Student: The target is a bacterial protein containing a thiol:disulfide interchange protein DsbD N-terminal domain. Its site is a patch of strands and neighbouring loops, with a helix contributing too.

The target sequence is MTFVKTKLFALSAISFALLTGFGAPKHSSVEPKTKVVGDQLEIELLVKPNPGMKLTPEGPWSVTFTQAPGLKLDMKDGKFVDKSFDEKIPGFKISAPIDGKATAGKIDYDLRAFVCTEDKKQCFPQQHKGSFDWKKS

The starting binder is SAEEDRRTLRRIIREIRILLREVEELERMGESEEASRIRRDIRRRIMRLLWELETIKSENEAIGNEEIASIAKELQDILNEFLARVA

Here is the predicted structure of the unmutated complex.
């Protein structure tokens, strides 16, 4: 019980000169899907929890597109942001008009998900940076 | 910046100390609807802090500031210990 209080005090004062940057294992994955419907691109970013994990809708979720050429998205400071987790996908569903002259594009994303163990004793923020292509067929 | 991240980490440490007291208080409560509401509130606050720390950790890893990234990771480990206690 007192170990946690001791760690909190020590972290306030300690030098971390011997730290190594091992990446934490990911507990989820992202599968992008696209479909052209009329003049719209329908984008689904499916978030799949790894075995033993569950998605929790109560955590903060978001996806950011930093590059989405050929789409009419509301880009603010070079970023489109969606925070609307959709439990049915599960993940993010975004529909965007295609710029009238565009036939293809590449979207770069930064997706933030949240998963917990099945017993809810550990929860892990999940950051997924990736890209995918779309084409008019 | 590094200075902004250190200030944010100090704030989060203060919030973790408050959360520890709330977790200890919850552990002394019997089963009730009030205890269940407090448990859910504590869990939501922990989840929000875990994401704040993930942002600090990942941004500092990207620029090679291992000191700040390691502090953020350690605080995440502490918060997961709290989640296990209030699961």
């Amino acid at each position: 019980m007192t170990f946690v209080k001791t760690k909190l005090f020590a972290l306030s004062a300690i030098s971390f000169a011997l730290l190594t940057g091992f990446g934490a294992p990911k507990h989820s994955s992202v599968e992008p899907k696209t479909k052209v419907v009329g003049d719209q691109l329908e984008i689904e970013l499916l978030v799949k929890p790894n075995p033993g994990m569950k998605l929790t809708p109560e955590g903060p979720w978001s996806v950011t597109f930093t590059q989405a050429p050929g789409l009419k998205l509301d880009m603010k400071d070079g970023k489109f942001v969606d925070k609307s987790f959709d439990e049915k996908i599960p993940g993010f569903k975004i529909s965007a008009p295609i710029d009238g002259k565009a036939t293809a594009g590449k979207i770069d994303y930064d997706l933030r998900a949240f998963v917990c163990t099945e017993d809810k004793k550990q929860c892990f923020p999940q950051q997924h940076k990736g890209s995918f292509d779309w084409k008019k067929s | 910046s590094a200075e902004e991240d250190r200030r944010t980490l100090r704030r989060i440490i203060r919030e973790i100390r408050i959360l520890l007291r709330e977790v200890e208080e919850l552990e002394r409560m019997g089963e009730s609807e009030e205890a269940s509401r407090i448990r859910r509130d504590i869990r939501r606050r922990i989840m929000r802090l875990l994401w704040e720390l993930e942002t600090i950790k990942s941004e500092n890893e990207a620029i090679g500031n291992e000191e700040i990234a390691s502090i953020a990771k350690e605080l995440q480990d502490i918060l997961n210990e709290f989640l296990a206690r209030v699961a």

Tutor: The binder meets that site with its second and third helices. Every structure and outcome here is a computer prediction, with nothing measured in a lab.

Student: What happens with the binder swaps E66R/L75R?

Tutor: They are predicted to be tolerated. Neither third-helix position has a steady contact beforehand, and afterwards Arg66 only grazes target Leu18. Binder Thr55 loses its hydrogen bond to target Arg112. The start remains the working design.

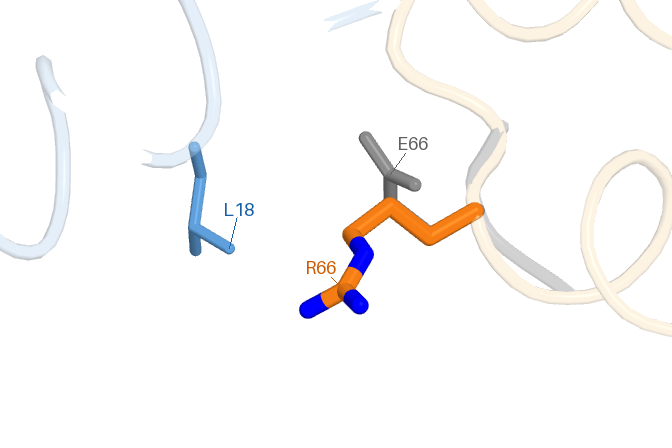
E66R near target Leu18, with the old binder overlaid on the new pose; old side chains are gray, new ones orange and target residues blue. These views use one predicted model apiece and draw its polar contacts as dashes; only those that persist from model to model count as bonds in the text.

Student: And E61L/N80Q?

Tutor: Predicted affinity increases, and both swaps carry forward. On the third helix, the longer Gln80 keeps the hydrogen bond to target Cys123's backbone but gives up Asn80's packing on target Gln122. Position 61 makes no steady contact either way. The pose shifts and other contacts disappear, so the gain has no obvious explanation.

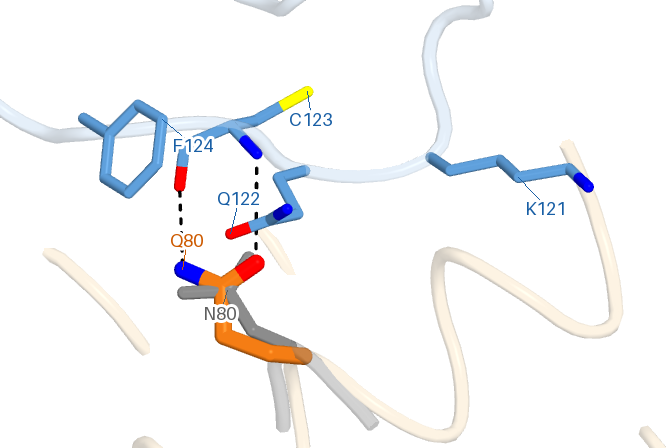
N80Q beside target Lys121, Gln122, Cys123 and Phe124.

Student: What about W51A/S70G?

Tutor: This pair is predicted to be advantageous and joins the working design. Trp51, on the second helix, spreads across target Pro60, Arg112, Phe114 and the stretch from Pro125 to Gln127; alanine touches just Pro60. However, binder Leu50 regains target Pro125 and Thr55 regains its hydrogen bond, though binder Arg43 loses a salt bridge to target Glu58. Removing the ring may let the helix settle differently, but Gly70, away from the interface, could also contribute.

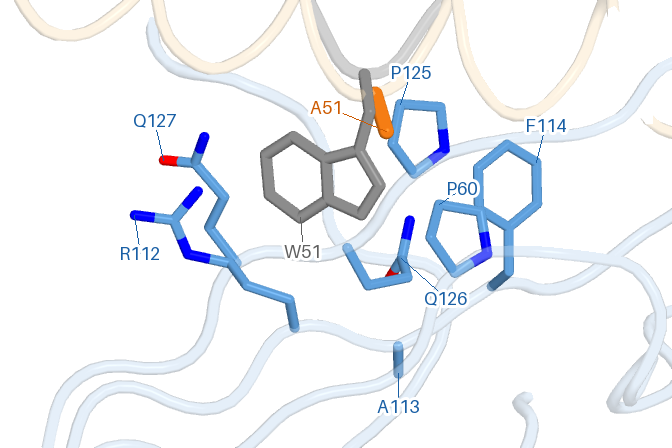
W51A against target Pro60, Arg112, Phe114 and Pro125.

Student: How does R44N/M47K/A84D fare?

Tutor: Predicted affinity decreases sharply, and no reliable pose emerges. In the working design, Met47 lies against target Glu58, Gly59, Phe114 and Cys123, Ala84 rests on target Lys121, and Arg44 only brushes Glu58. Putting charges at two packing positions could be costly, though their effects cannot be separated.

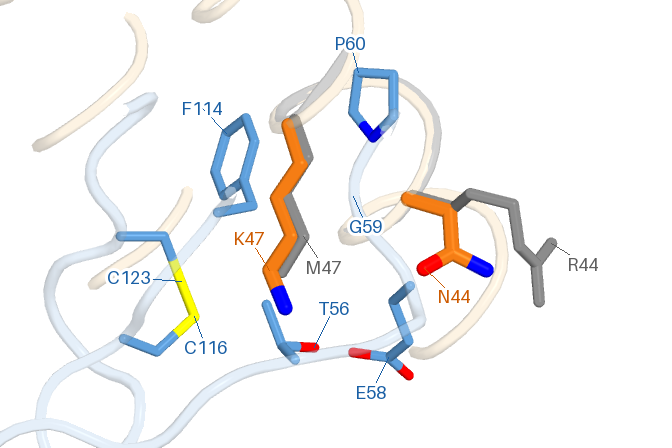
M47K/R44N overlaid on the earlier pose, near target Glu58, Phe114 and Cys123.

Student: What does R21A/T55D/E66L do?

Tutor: It increases predicted affinity, so all three swaps stay. On the second helix, Asp55 replaces threonine's hydrogen bond with a salt bridge to target Arg112, a natural partner for a carboxylate. Binder Arg43 also recovers its bridge to target Glu58. Positions 21 and 66 have no steady contacts, which makes charge pairing a plausible reason, although no swap is isolated.

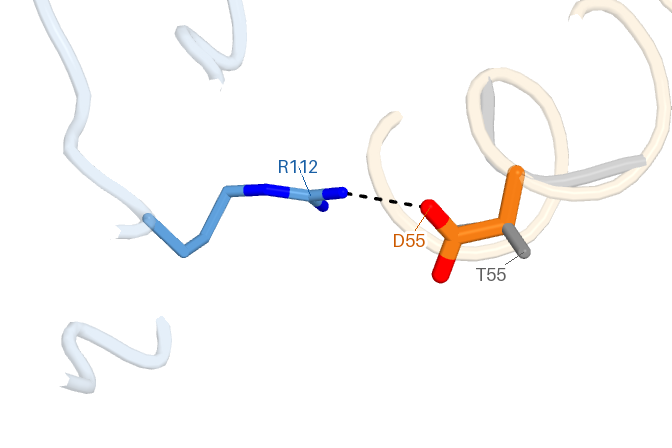
T55D beside target Arg112, with the old binder overlaid on the new pose.

Student: And D55Q/L61F?

Tutor: That is predicted to be damaging, and the working design stands. Neutral Gln55 hydrogen-bonds to target Arg112 but cannot form the salt bridge, and binder Arg43 loses its own to target Glu58. Leu61, by now resting on target Leu18, gives way to a phenylalanine on target Phe22. The lost charge pairs may explain the drop.

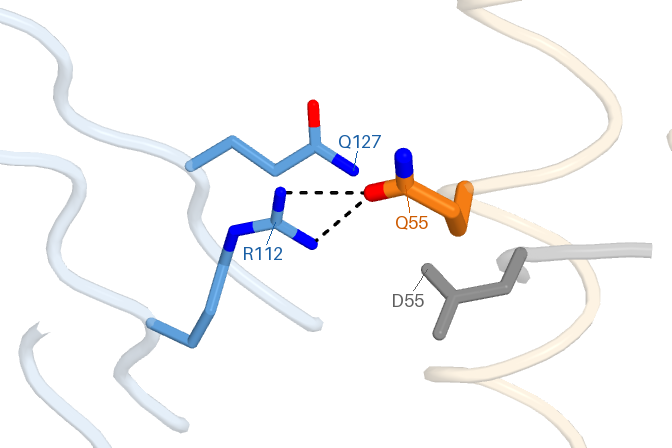
D55Q near target Arg112 and Gln127.

Student: What comes of A51M/S58T/V86T?

Tutor: Predicted affinity holds about level. Ala51 currently packs on target Phe114, and methionine adds target Pro60, Arg112 and Pro125. Binder Thr58 gains a hydrogen bond to target Gln127, while position 86 stays clear. The loss of binder Arg43's salt bridge may offset these additions, and the swaps are not kept.

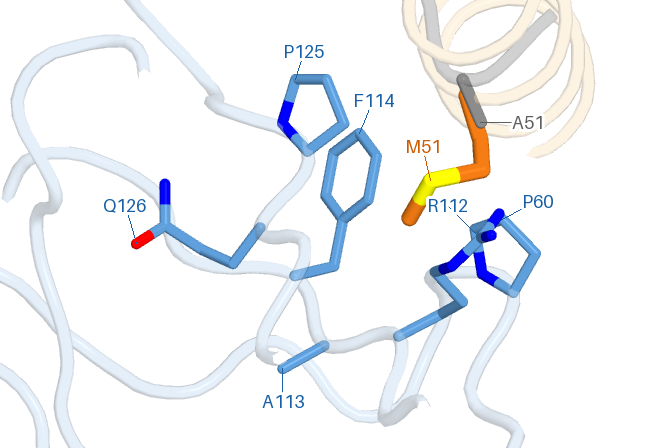
A51M among target Pro60, Arg112, Phe114 and Pro125.

Student: How about S36D/Q80N/L83V?

Tutor: These are predicted to be tolerated, without displacing the working design. Asn80 keeps the bond to target Cys123's backbone, so either amide seems to serve. As the pose shifts, position 83 trades leucine's packing on Cys123 for valine's on target Lys121 and Gln122. Asp36 makes no steady contact.

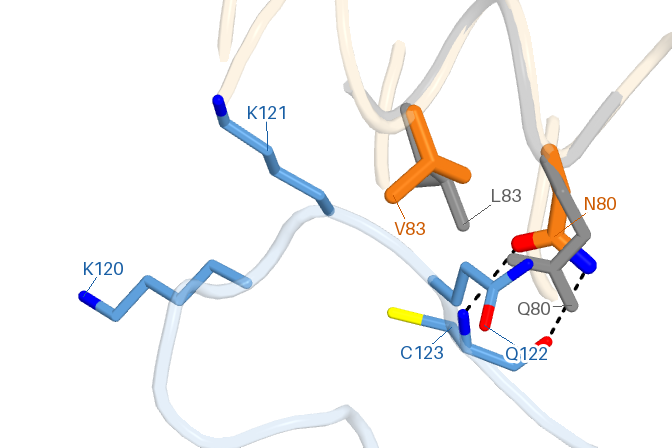
L83V/Q80N beside target Lys120 to Cys123, with the old binder overlaid on the new pose.

Student: What about M47H/A87E?

Tutor: The pair is predicted to be severely damaging, leaving no trustworthy pose. Histidine is more rigid and polar than Met47 and may fit poorly against target Phe114 and Cys123. The binder's terminal Ala87 packs on target Lys120 and Lys121, where glutamate might seem attractive, but either swap could be responsible.

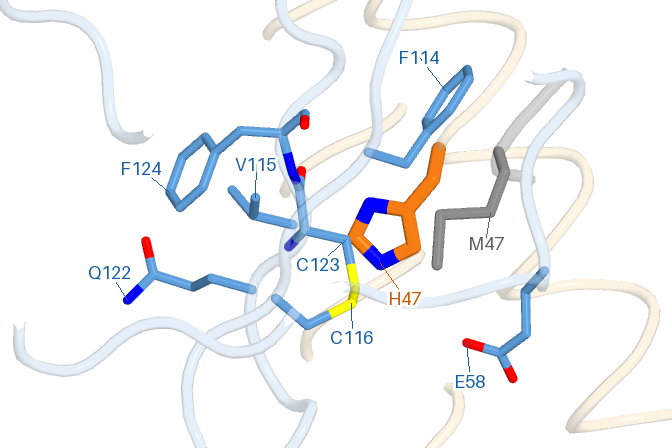
M47H overlaid on the earlier pose, near target Glu58, Phe114 and Cys123.

Student: And L66Y/A84I?

Tutor: Predicted affinity is essentially unchanged, so neither is adopted. Tyr66 just skims target Leu19, and Ile84 packs on target Lys121 as alanine does. The pose shifts, and binder Ala87 loses target Lys120.

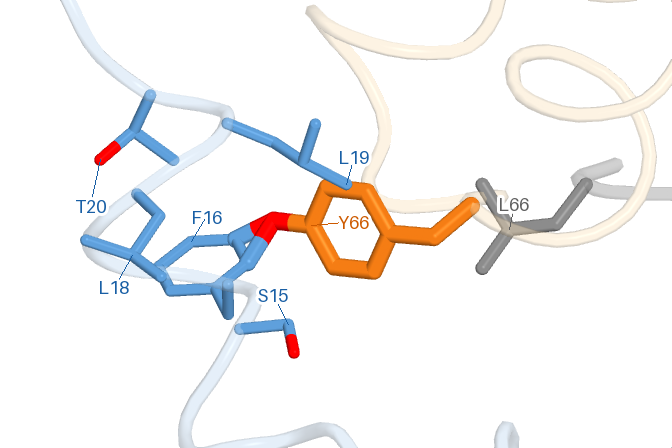
L66Y near target Phe16, Leu18 and Leu19.

Student: What does L66F/A84M give?

Tutor: It too is predicted to be tolerated and is set aside. Phe66 finds no steady partner, Met84 lies on target Lys121, and binder Ala87 again loses target Lys120. Lysine's hydrocarbon stem apparently accepts nonpolar neighbours of several sizes.

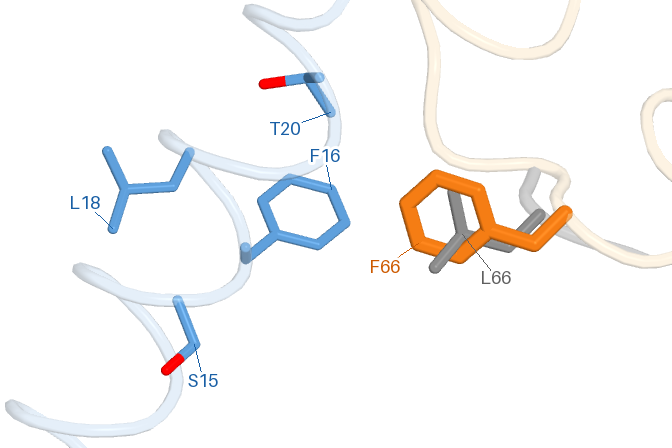
L66F near target Ser15, Phe16 and Leu18.

Student: How does A51K/Q80S turn out?

Tutor: Predicted affinity decreases steeply, with no dependable pose. Lysine brings a positive charge to the spot facing target Phe114, near target Arg112. Serine may be too short to make Gln80's bond to target Cys123's backbone. Either could explain the loss.

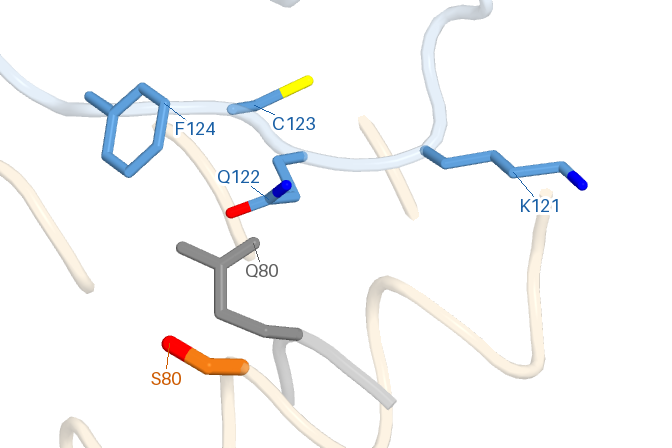
Q80S overlaid on the earlier pose, beside target Lys121 to Phe124.

Student: What about M47Q/S58Q/A87M?

Tutor: A large decrease in affinity is predicted, and the pose is uncertain. Binder Ser58 has no steady contact to lose, whereas Ala87 sits against the target's lysines. Glutamine resembles Met47 in length but puts a polar amide by target Phe114. Each replacement of Met47 accompanies a collapse, suggesting it matters, though it never changes alone.

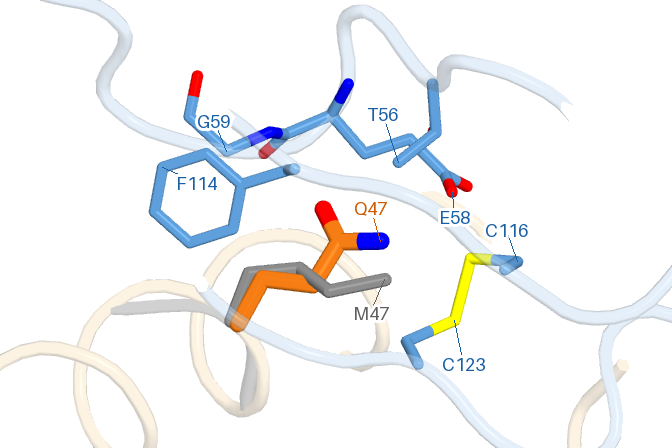
M47Q overlaid on the earlier pose, near target Glu58, Phe114 and Cys123.

Student: And D55Y/Q80W/A84D?

Tutor: Together they are predicted to be highly damaging; no convincing pose forms. Tyrosine cannot make a salt bridge with target Arg112, tryptophan replaces the amide bonded to target Cys123, and aspartate puts charge where alanine packs on target Lys121. The blame cannot be divided.

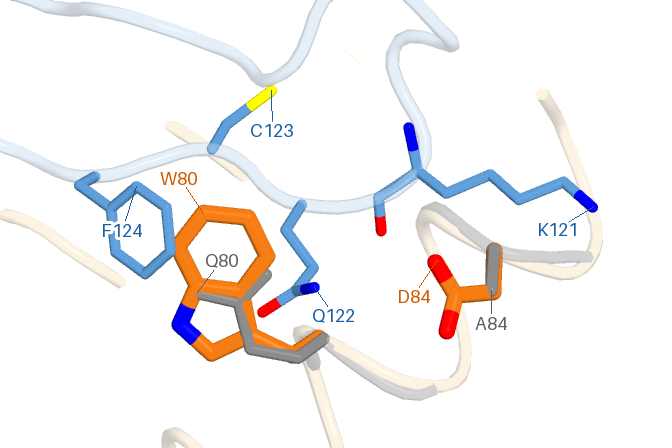
Q80W/A84D overlaid on the earlier pose, beside target Lys121 to Phe124.

Student: What happens with L61R/Q80L?

Tutor: Predicted affinity decreases greatly, again without a reliable pose. Arginine replaces the leucine touching target Leu18, while Leu80's side chain cannot hydrogen-bond to target Cys123. This step alone cannot say which matters.

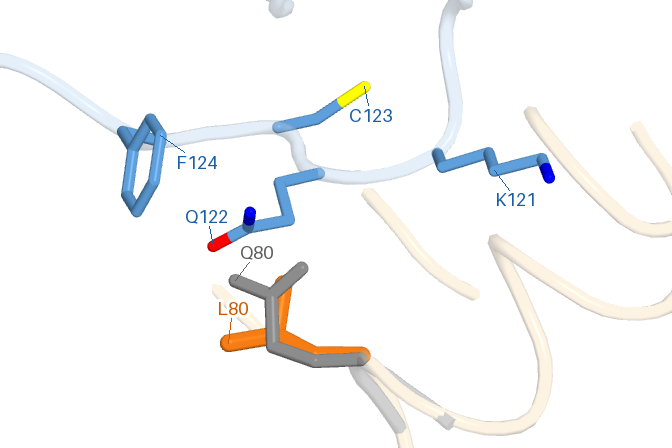
Q80L overlaid on the earlier pose, beside target Lys121 to Phe124.

Student: And K57E/L61R?

Tutor: This combination is predicted to be tolerated, and the working design stays. Arg61 loses the contact with target Leu18, position 57 has none either way, and in the shifted pose binder Ala51 takes over target Pro125 from Glu54. Since Arg61 is acceptable here, Q80L probably causes the previous collapse, unless Glu57 compensates.

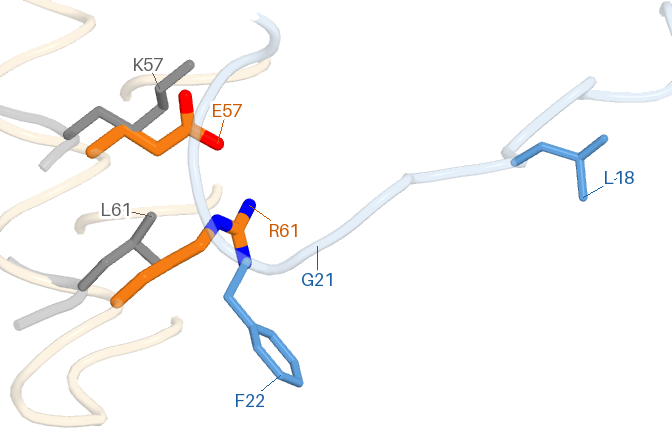
L61R/K57E near target Leu18, Gly21 and Phe22.

Student: How about R44H/A51L?

Tutor: It is predicted to be strongly damaging and is dropped. Binder His44 hydrogen-bonds to target Glu58's backbone, replacing arginine's packing on that residue. Leu51 adds target Pro60 and Arg112 to alanine's Phe114 contact. The pose shifts, and binder Arg43 and Ala87 each lose some packing, which hardly explains so large a fall. Size at 51 is not the whole answer, since methionine is tolerated; leucine's branching or His44 may be the trouble.

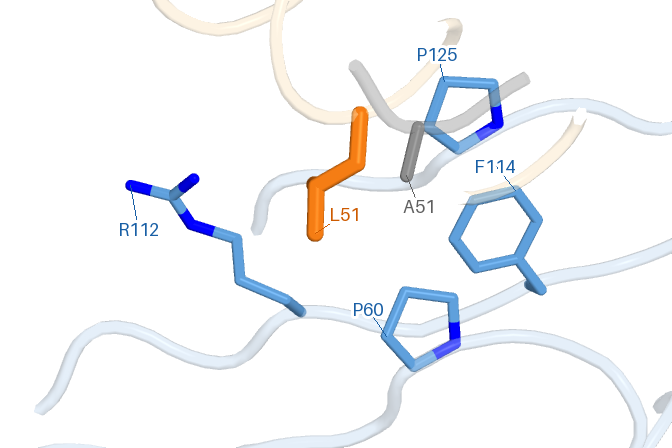
A51L among target Pro60, Arg112, Phe114 and Pro125.

Student: Which design comes out best overall?

Tutor: The one carrying R21A/W51A/T55D/E61L/E66L/S70G/N80Q. Its predicted affinity is far higher than the start's, and its interface is confidently modelled.

Its sequence is SAEEDRRTLRRIIREIRILLAEVEELERMGESEEASRIRRDIRRRIMRLLAELEDIKSENLAIGNLEIAGIAKELQDILQEFLARVA

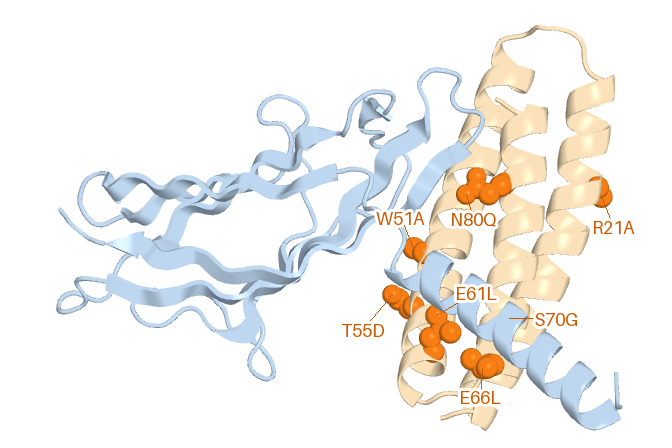
The final complex, with the target pale blue, the binder pale orange and side chains that differ from the start as orange spheres.

Student: So what does this target want from a binder?

Tutor: The predictions favor a nonpolar centre with polar anchors around it. Binder Met47 covers target Phe114 and Cys123, supported by Ala51 on Phe114, Leu83 on Cys123, and Leu50 and Glu54 on target Pro125. They favor an acid at binder 55 for target Arg112, arginines at 43 and 44 beside target Glu58, and glutamine or asparagine at 80 for Cys123's backbone. Nonpolar residues suit binder 84 against target Lys121, with alanine at 87, while 61 and 66 appear more permissive.

They argue against polar replacements for Met47, losing the amide at 80, aspartate at 84, and lysine or leucine at 51, though all these come bundled with other swaps. Extra contacts alone do not reliably raise predicted affinity.